# Tuning a minibinder against a fervidolysin-like prodomain

The target is a fervidolysin-like N-terminal prodomain domain-containing protein from unclassified Zetaproteobacteria, possibly just one domain of it.

Target sequence: MLSAGTSGKQFEANQLLVQFSADIPATKARAAIIAQGGRVVREIKAMQVYHVLLPVGNSLMDELERYRRIRGVIFAEASYRRPVRNSNVRE

Starting binder: MKFPLTFKGKNYRIVAELEQDSSGKDYLFFEVYDARTGELVIPPFRLRYFGKPDSKISPEENAENFIRKNLKEFKDFIRSLLHFEELLEAQ

Folding the sequences together gives this model.
Amino acid sequence: MLSAGTSGKQFEANQLLVQFSADIPATKARAAIIAQGGRVVREIKAMQVYHVLLPVGNSLMDELERYRRIRGVIFAEASYRRPVRNSNVRE
Amino acid sequence: MKFPLTFKGKNYRIVAELEQDSSGKDYLFFEVYDARTGELVIPPFRLRYFGKPDSKISPEENAENFIRKNLKEFKDFIRSLLHFEELLEAQ
Repeated sequence: MLSAGTSGKQFEANQLLVQFSADIPATKARAAIIAQGGRVVREIKAMQVYHVLLPVGNSLMDELERYRRIRGVIFAEASYRRPVRNSNVRE
Repeated sequence: MKFPLTFKGKNYRIVAELEQDSSGKDYLFFEVYDARTGELVIPPFRLRYFGKPDSKISPEENAENFIRKNLKEFKDFIRSLLHFEELLEAQ
């Protein structure tokens, strides 16, 4: 991770995780994602969380900001490629 | 709580924990490990948890019961994340 904050963000531009407030119906949540140009790959219905594909070429930062402004979205996060660590153990 | 996951012939170990932020909001925090090497394979992520309080059991047990009740969806969701990480690594 010598060049912090550069190439890793480009790998994440094509997807994100979006979670809606529990009071937003799933049909409205899906419609809002579609309106942003996203495509739902999978969801956890009980949590209103969606794994979303983004259009190619869009800025990740711009997409995150657009999704975070949707009514009822409580978070949106990009999946980053992690720096490789050979000795990383969490026990 | 920990649970196994198989995907495309590989075994993973999922670690899920209940977290609370400084404002008192609850999250389910997930780590996904390669079961053979012990290495973290996708970025850890958090999902906002709206589980109903139950005075008869601990908040941690309540969260674990919620995950077990919805385990298939959690597994399928994590599989979709693993699919995209593999595509990115093949580049």

All structures and binding outcomes here are computational predictions, with no experimental measurements behind them.

## Trial 1: Position 77

Changing the binder's phenylalanine 77 to lysine ranks far lower than the parent, the best design so far. Phe77 projects from the binder's helix and nestles among target Leu17, Arg42, Glu43, Ile44, Val49, Tyr50 and His51. With lysine, no reliable complex is predicted, probably because a flexible, charged chain cannot replace a ring in this partly hydrophobic pocket.

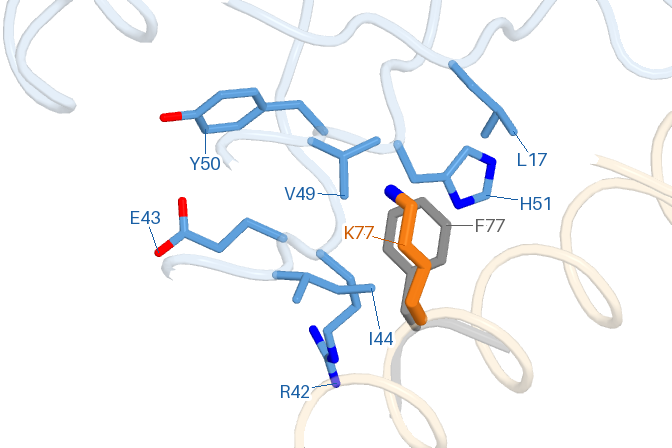
Phenylalanine 77 to lysine, overlaid on the parent's pose near target Leu17, Ile44 and His51, with the old side chain gray, the new one orange and target residues blue. Only one of the repeated predictions is pictured each time, with dashes for its possible hydrogen bonds; only those that persist from model to model count as bonds in the text.

## Trial 2: Positions 73 and 74

Changing glutamate 73 to alanine and phenylalanine 74 to leucine gives a much poorer predicted binder. In the parent's helix, Glu73 lies against target Ile44 and Lys45 and hydrogen bonds to the Lys45 backbone, while Phe74 covers target Ile44 and Met47. Alanine cannot make that bond, and leucine offers less surface. The variant's placement is uncertain, and this trial cannot separate the two effects.

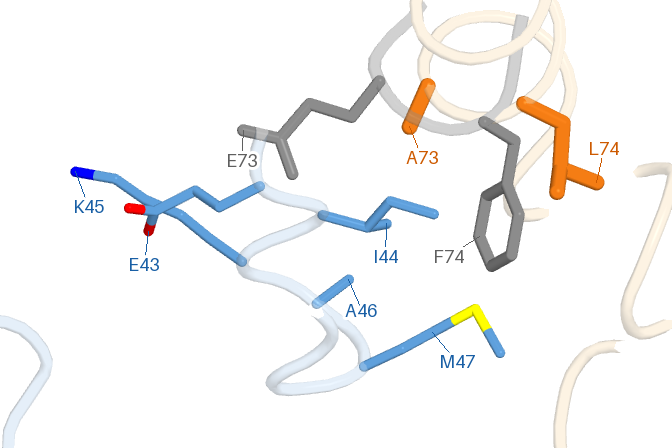
Glutamate 73 to alanine and phenylalanine 74 to leucine, beside target Ile44, Lys45 and Met47.

## Trial 3: Positions 74 and 89

Phenylalanine 74 to leucine, now paired with glutamate 89 to lysine, ranks far worse. Leu74 only grazes target Ile44 and misses Met47. The binder shifts, its Leu28 also loses target Met47, and its Glu73 gains a salt bridge to target Lys45. Position 89, late in the helix, has no lasting target contact with either side chain.

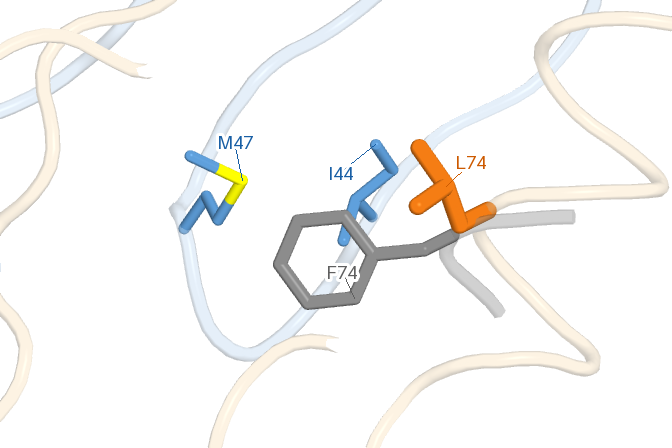
Phenylalanine 74 to leucine, with target Ile44 and Met47.

## Trial 4: Position 74

With phenylalanine 74 to leucine alone, predicted binding is reduced. Again the leucine hardly reaches target Ile44 and leaves Met47, and the salt bridge from binder Glu73 to target Lys45 returns without making up the loss. Leucine seems too small for this patch. The drop is milder than in trials 2 and 3, suggesting that the accompanying changes there added to the cost.

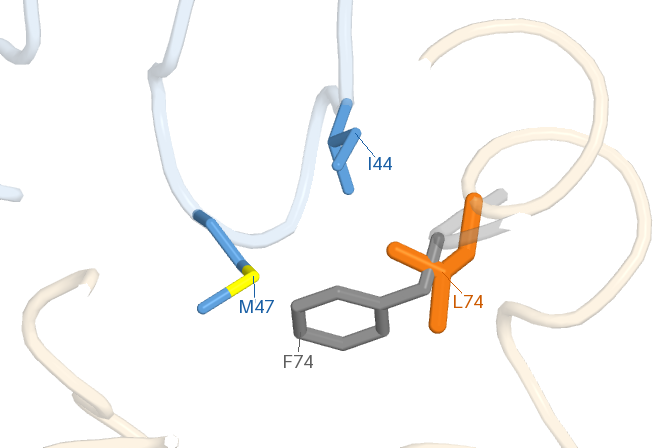
Phenylalanine 74 to leucine on its own, next to target Ile44 and Met47.

## Trial 5: Positions 28 and 42

The variant with leucine 28 to valine and isoleucine 42 to methionine ranks far lower. From the binder's third strand, Leu28 rests on target Met47, which the shorter valine only brushes. In a binder loop, Met42 makes a faint contact with target Tyr80 where isoleucine had no steady partner, and binder Phe84 picks up target Ala13. Thinner packing around Met47 is a plausible cause, though neither change is tested alone.

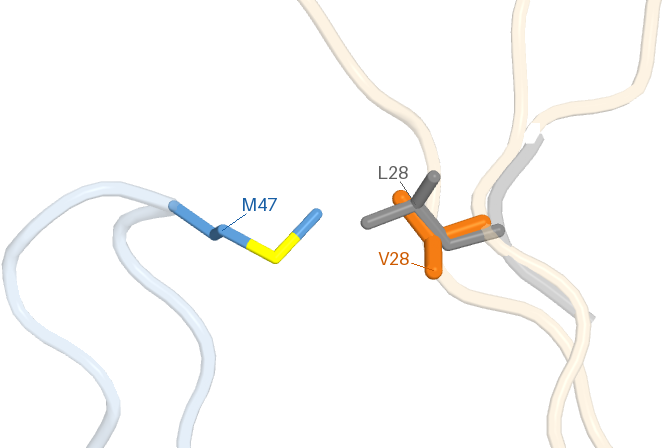
Leucine 28 to valine near target Met47, with the parent overlaid on the new pose.

## Trial 6: Positions 39 and 84

Changing glutamate 39 to tyrosine and phenylalanine 84 to threonine leaves predicted binding essentially unchanged, so the parent stays. Loop position 39 loses a slight touch on target Arg85. On the helix, Thr84 keeps the phenylalanine's contacts with target Gln15, His51 and Leu53 but gives up Val41, and the binder shifts. Position 84 apparently does not need a ring.

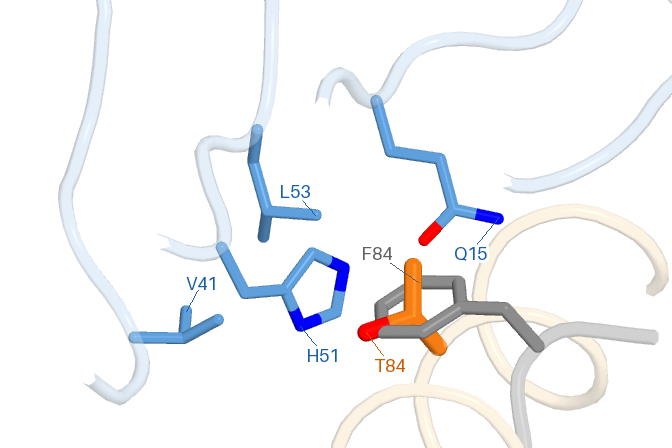
Phenylalanine 84 to threonine, among target Gln15, Val41, His51 and Leu53.

## Trial 7: Positions 31 and 47

Glutamate 31 to tyrosine together with leucine 47 to arginine ranks much worse. In the parent, Glu31 on the third strand has no persistent target contact, while Leu47 on the fourth sits against target Met47 and Val49. The variant has no dependable predicted pose. Putting a charge against those greasy side chains is the likelier problem, but the tyrosine may contribute.

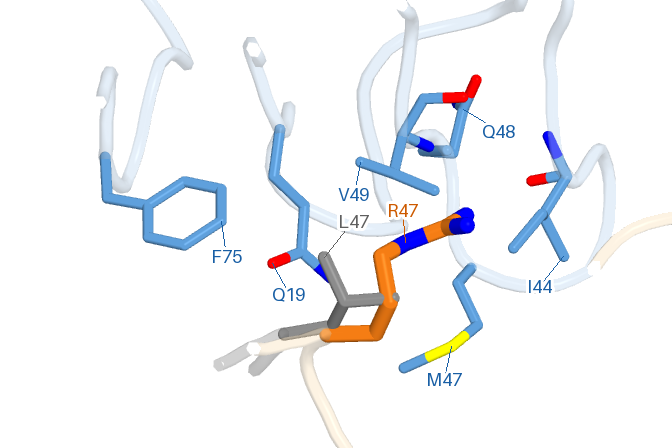
Leucine 47 to arginine, overlaid on the parent's pose near target Met47 and Val49.

## Trial 8: Position 77

Predicted binding is greatly reduced by changing phenylalanine 77 to tyrosine. The only addition is a hydroxyl, yet no convincing complex emerges. The pocket around target Leu17, Ile44 and Val49 may have neither room nor a hydrogen-bond partner for it.

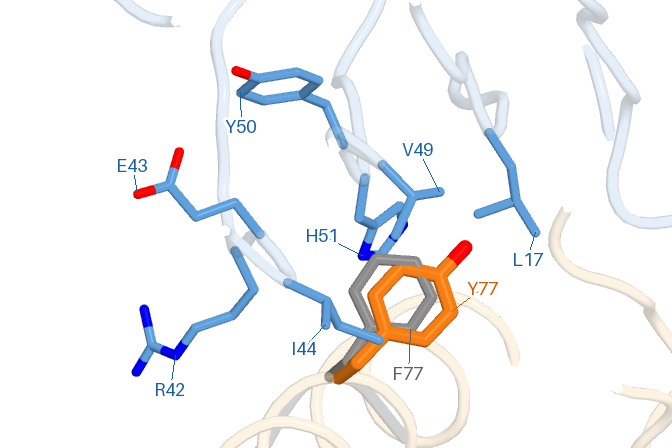
Phenylalanine 77 to tyrosine, overlaid on the parent's pose among target Leu17, Ile44, Val49 and His51.

## Trial 9: Position 77

Phenylalanine 77 to isoleucine makes a far poorer predicted binder. Ile77 still meets target Leu17, Ile44 and His51, but no longer reaches Arg42, Glu43, Val49 or Tyr50. Elsewhere, binder Tyr27 gains target Phe75, and binder Arg46 forms a salt bridge with target Glu77. These do not compensate, suggesting that the pocket must be filled, which a short, branched side chain cannot do.

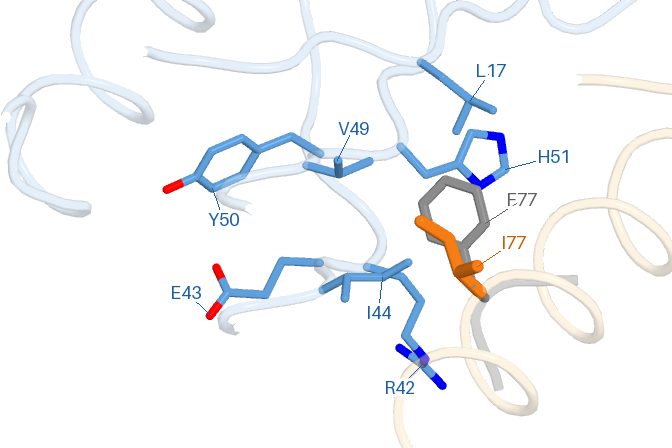
Phenylalanine 77 to isoleucine, with target Leu17, Ile44, Val49 and His51.

## Trial 10: Position 84

Changing phenylalanine 84 to glutamate ranks higher, and this variant becomes the parent. Like threonine, Glu84 keeps target Gln15, His51 and Leu53 and lets go of Val41. A polar side chain may be comfortable beside the glutamine and histidine. The new contacts lie elsewhere: binder Tyr27 and Arg46 settle against target Phe75, and Arg46 pairs with target Glu77. Some of these also appeared in trial 9, so they do not guarantee a gain.

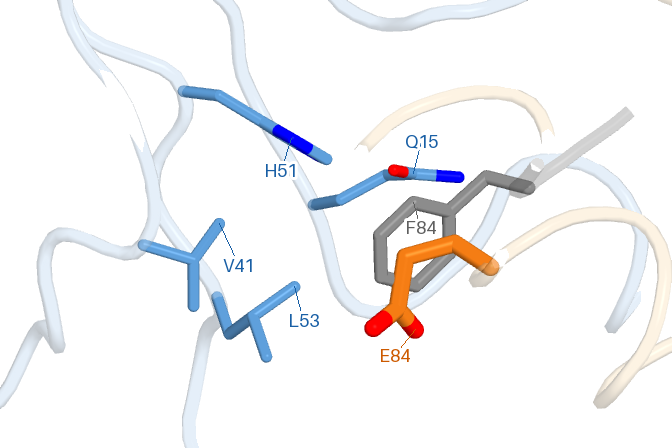
Phenylalanine 84 to glutamate, among target Gln15, Val41, His51 and Leu53.

## Trial 11: Position 77

Against the new parent, phenylalanine 77 to methionine ranks far worse. Methionine reaches most of the pocket but misses target Leu17, and binder Arg46 slips off target Phe75. Taken with lysine, tyrosine and isoleucine, this suggests that the site needs both the flat shape and the nonpolar character of phenylalanine.

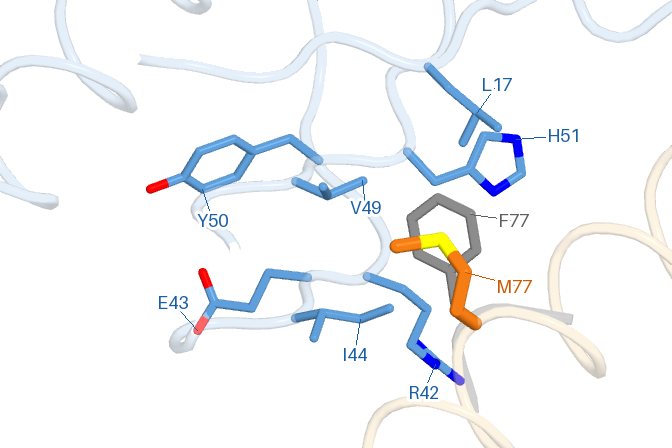
Phenylalanine 77 to methionine, with target Leu17, Arg42, Ile44 and His51.

## Trial 12: Positions 44 and 50

Proline 44 to tryptophan with phenylalanine 50 to leucine ranks about level with the parent and is not kept. Both sit in binder loops. Position 44 trades a glancing contact with target Arg82 for one with Glu77, while Leu50 rests on target Ile74 as phenylalanine did. Binder Glu89 gains packing and a salt bridge with target Arg81, to no net benefit. These loop positions seem tolerant, unless the changes offset each other.

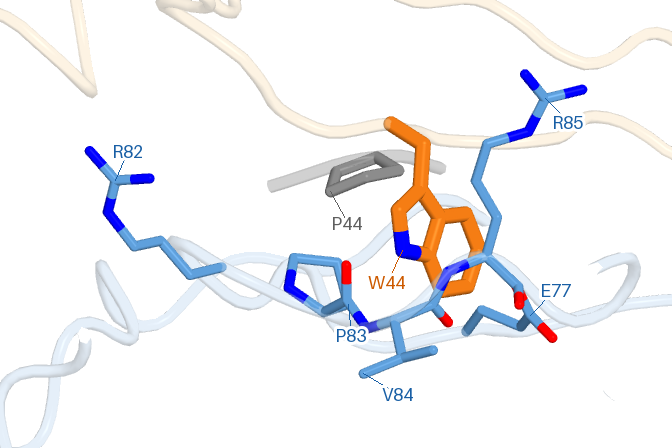
Proline 44 to tryptophan, near target Glu77 and Arg82.

## Trial 13: Positions 19 and 74

Predicted binding is sharply reduced when glutamate 19 changes to glutamine and phenylalanine 74 to tryptophan. Position 19, on the second strand, has no steady target contact before or after. Trp74 retains target Ile44 and Met47, while binder Arg46 loses target Phe75. The larger ring may disturb the fit, but the contacts do not explain so steep a fall, and the glutamine cannot be ruled out.

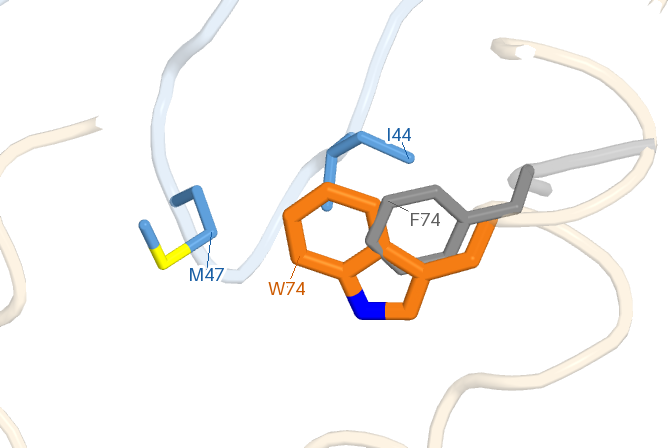
Phenylalanine 74 to tryptophan, beside target Ile44 and Met47.

## Trial 14: Positions 27 and 85

Changing tyrosine 27 to phenylalanine and glutamate 85 to glutamine gives a better predicted binder, and both changes carry forward. On the third strand, Phe27 stays against target Phe75, now without a hydroxyl. On the helix, Gln85 lies along target Arg81, where glutamate had no stable contact. A less polar ring and the added packing could each help, but neither change can be credited alone.

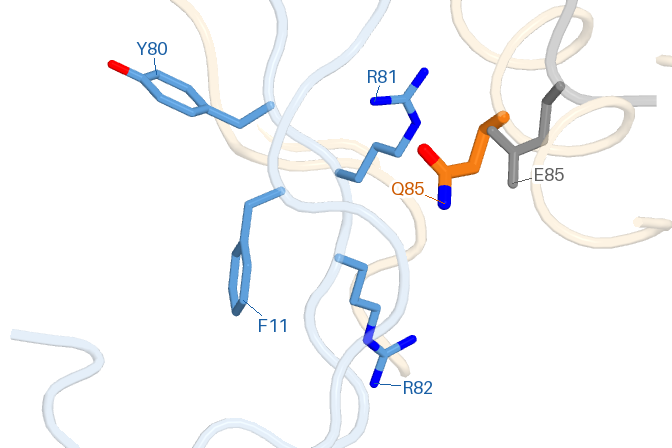
Glutamate 85 to glutamine, near target Tyr80, Arg81 and Arg82.

## Trial 15: Position 41

With valine 41 to glutamate, predicted binding is about the same, and the parent is retained. This loop position, previously without a regular partner, makes a backbone hydrogen bond with target Arg82, and binder Gln85 bonds to that arginine's backbone. Such bonds may add little because they replace bonds to water.

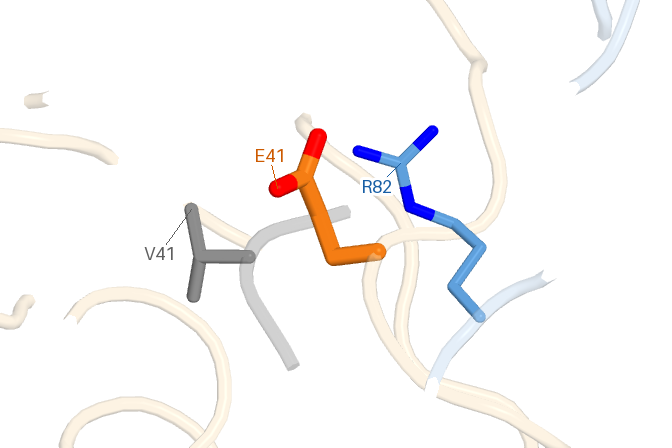
Valine 41 to glutamate, next to target Arg82.

## Trial 16: Positions 81 and 85

Leucine 81 to phenylalanine combined with glutamine 85 to tyrosine ranks lower. On the helix, Phe81 keeps leucine's contact with target His51 and adds Leu17 and Ser79. Tyr85 leaves target Arg81 for Phe11 and hydrogen bonds to Ser79. Binder Leu47 gains target Leu17, while binder Glu84 loses target Gln15. The bulkier pair may displace useful contacts, though either change could be responsible.

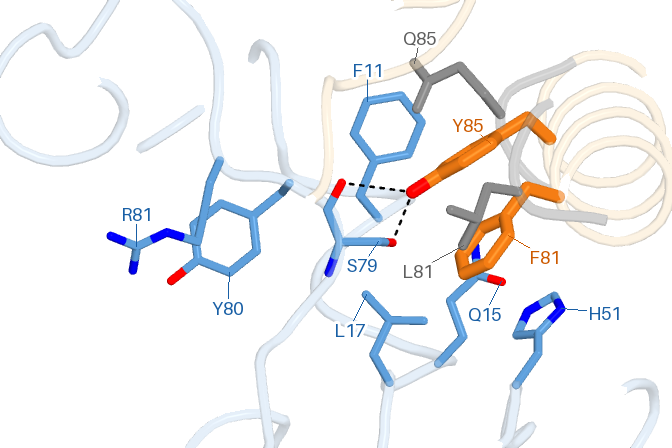
Leucine 81 to phenylalanine and glutamine 85 to tyrosine, among target Phe11, His51, Ser79 and Arg81.

## What the predictions favor

The best design is the one from trial 14, carrying tyrosine 27 to phenylalanine, phenylalanine 84 to glutamate and glutamate 85 to glutamine. It ranks far higher than the starting binder, and its interface is predicted with confidence.

Final binder: MKFPLTFKGKNYRIVAELEQDSSGKDFLFFEVYDARTGELVIPPFRLRYFGKPDSKISPEENAENFIRKNLKEFKDFIRSLLHEQELLEAQ

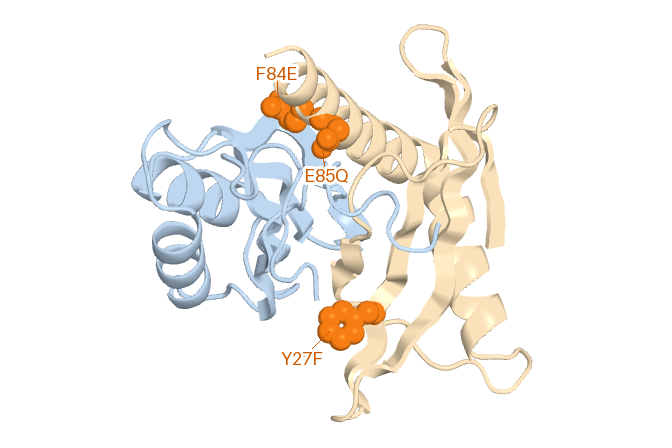
The final complex, with the target pale blue, the binder pale orange and the changed side chains as orange spheres.

Above all, the predictions favor phenylalanine at binder position 77, filling the pocket around target Leu17, Ile44, Val49 and His51. Next door, target Ile44 and Met47 suit phenylalanine at binder position 74. Leucines at 28 and 47 also cover target Met47, and binder Glu73 holds the target Lys45 backbone, although these were only changed in pairs.

Around that core, the best design sets binder Phe27 and Arg46 against target Phe75, with Arg46 also pairing with target Glu77 and binder Arg48 making a backbone hydrogen bond with target Gln19. Farther along the helix it uses polar side chains, with Glu84 by target Gln15 and Gln85 along target Arg81.

The predictions argue against replacing Phe77 or shrinking Phe74 and, less certainly, against enlarging Phe74, putting short or charged side chains against target Met47, or placing bulky rings at both 81 and 85. Extra contacts at the edge do not reliably improve predicted binding, and here they never make up for a poorly filled core.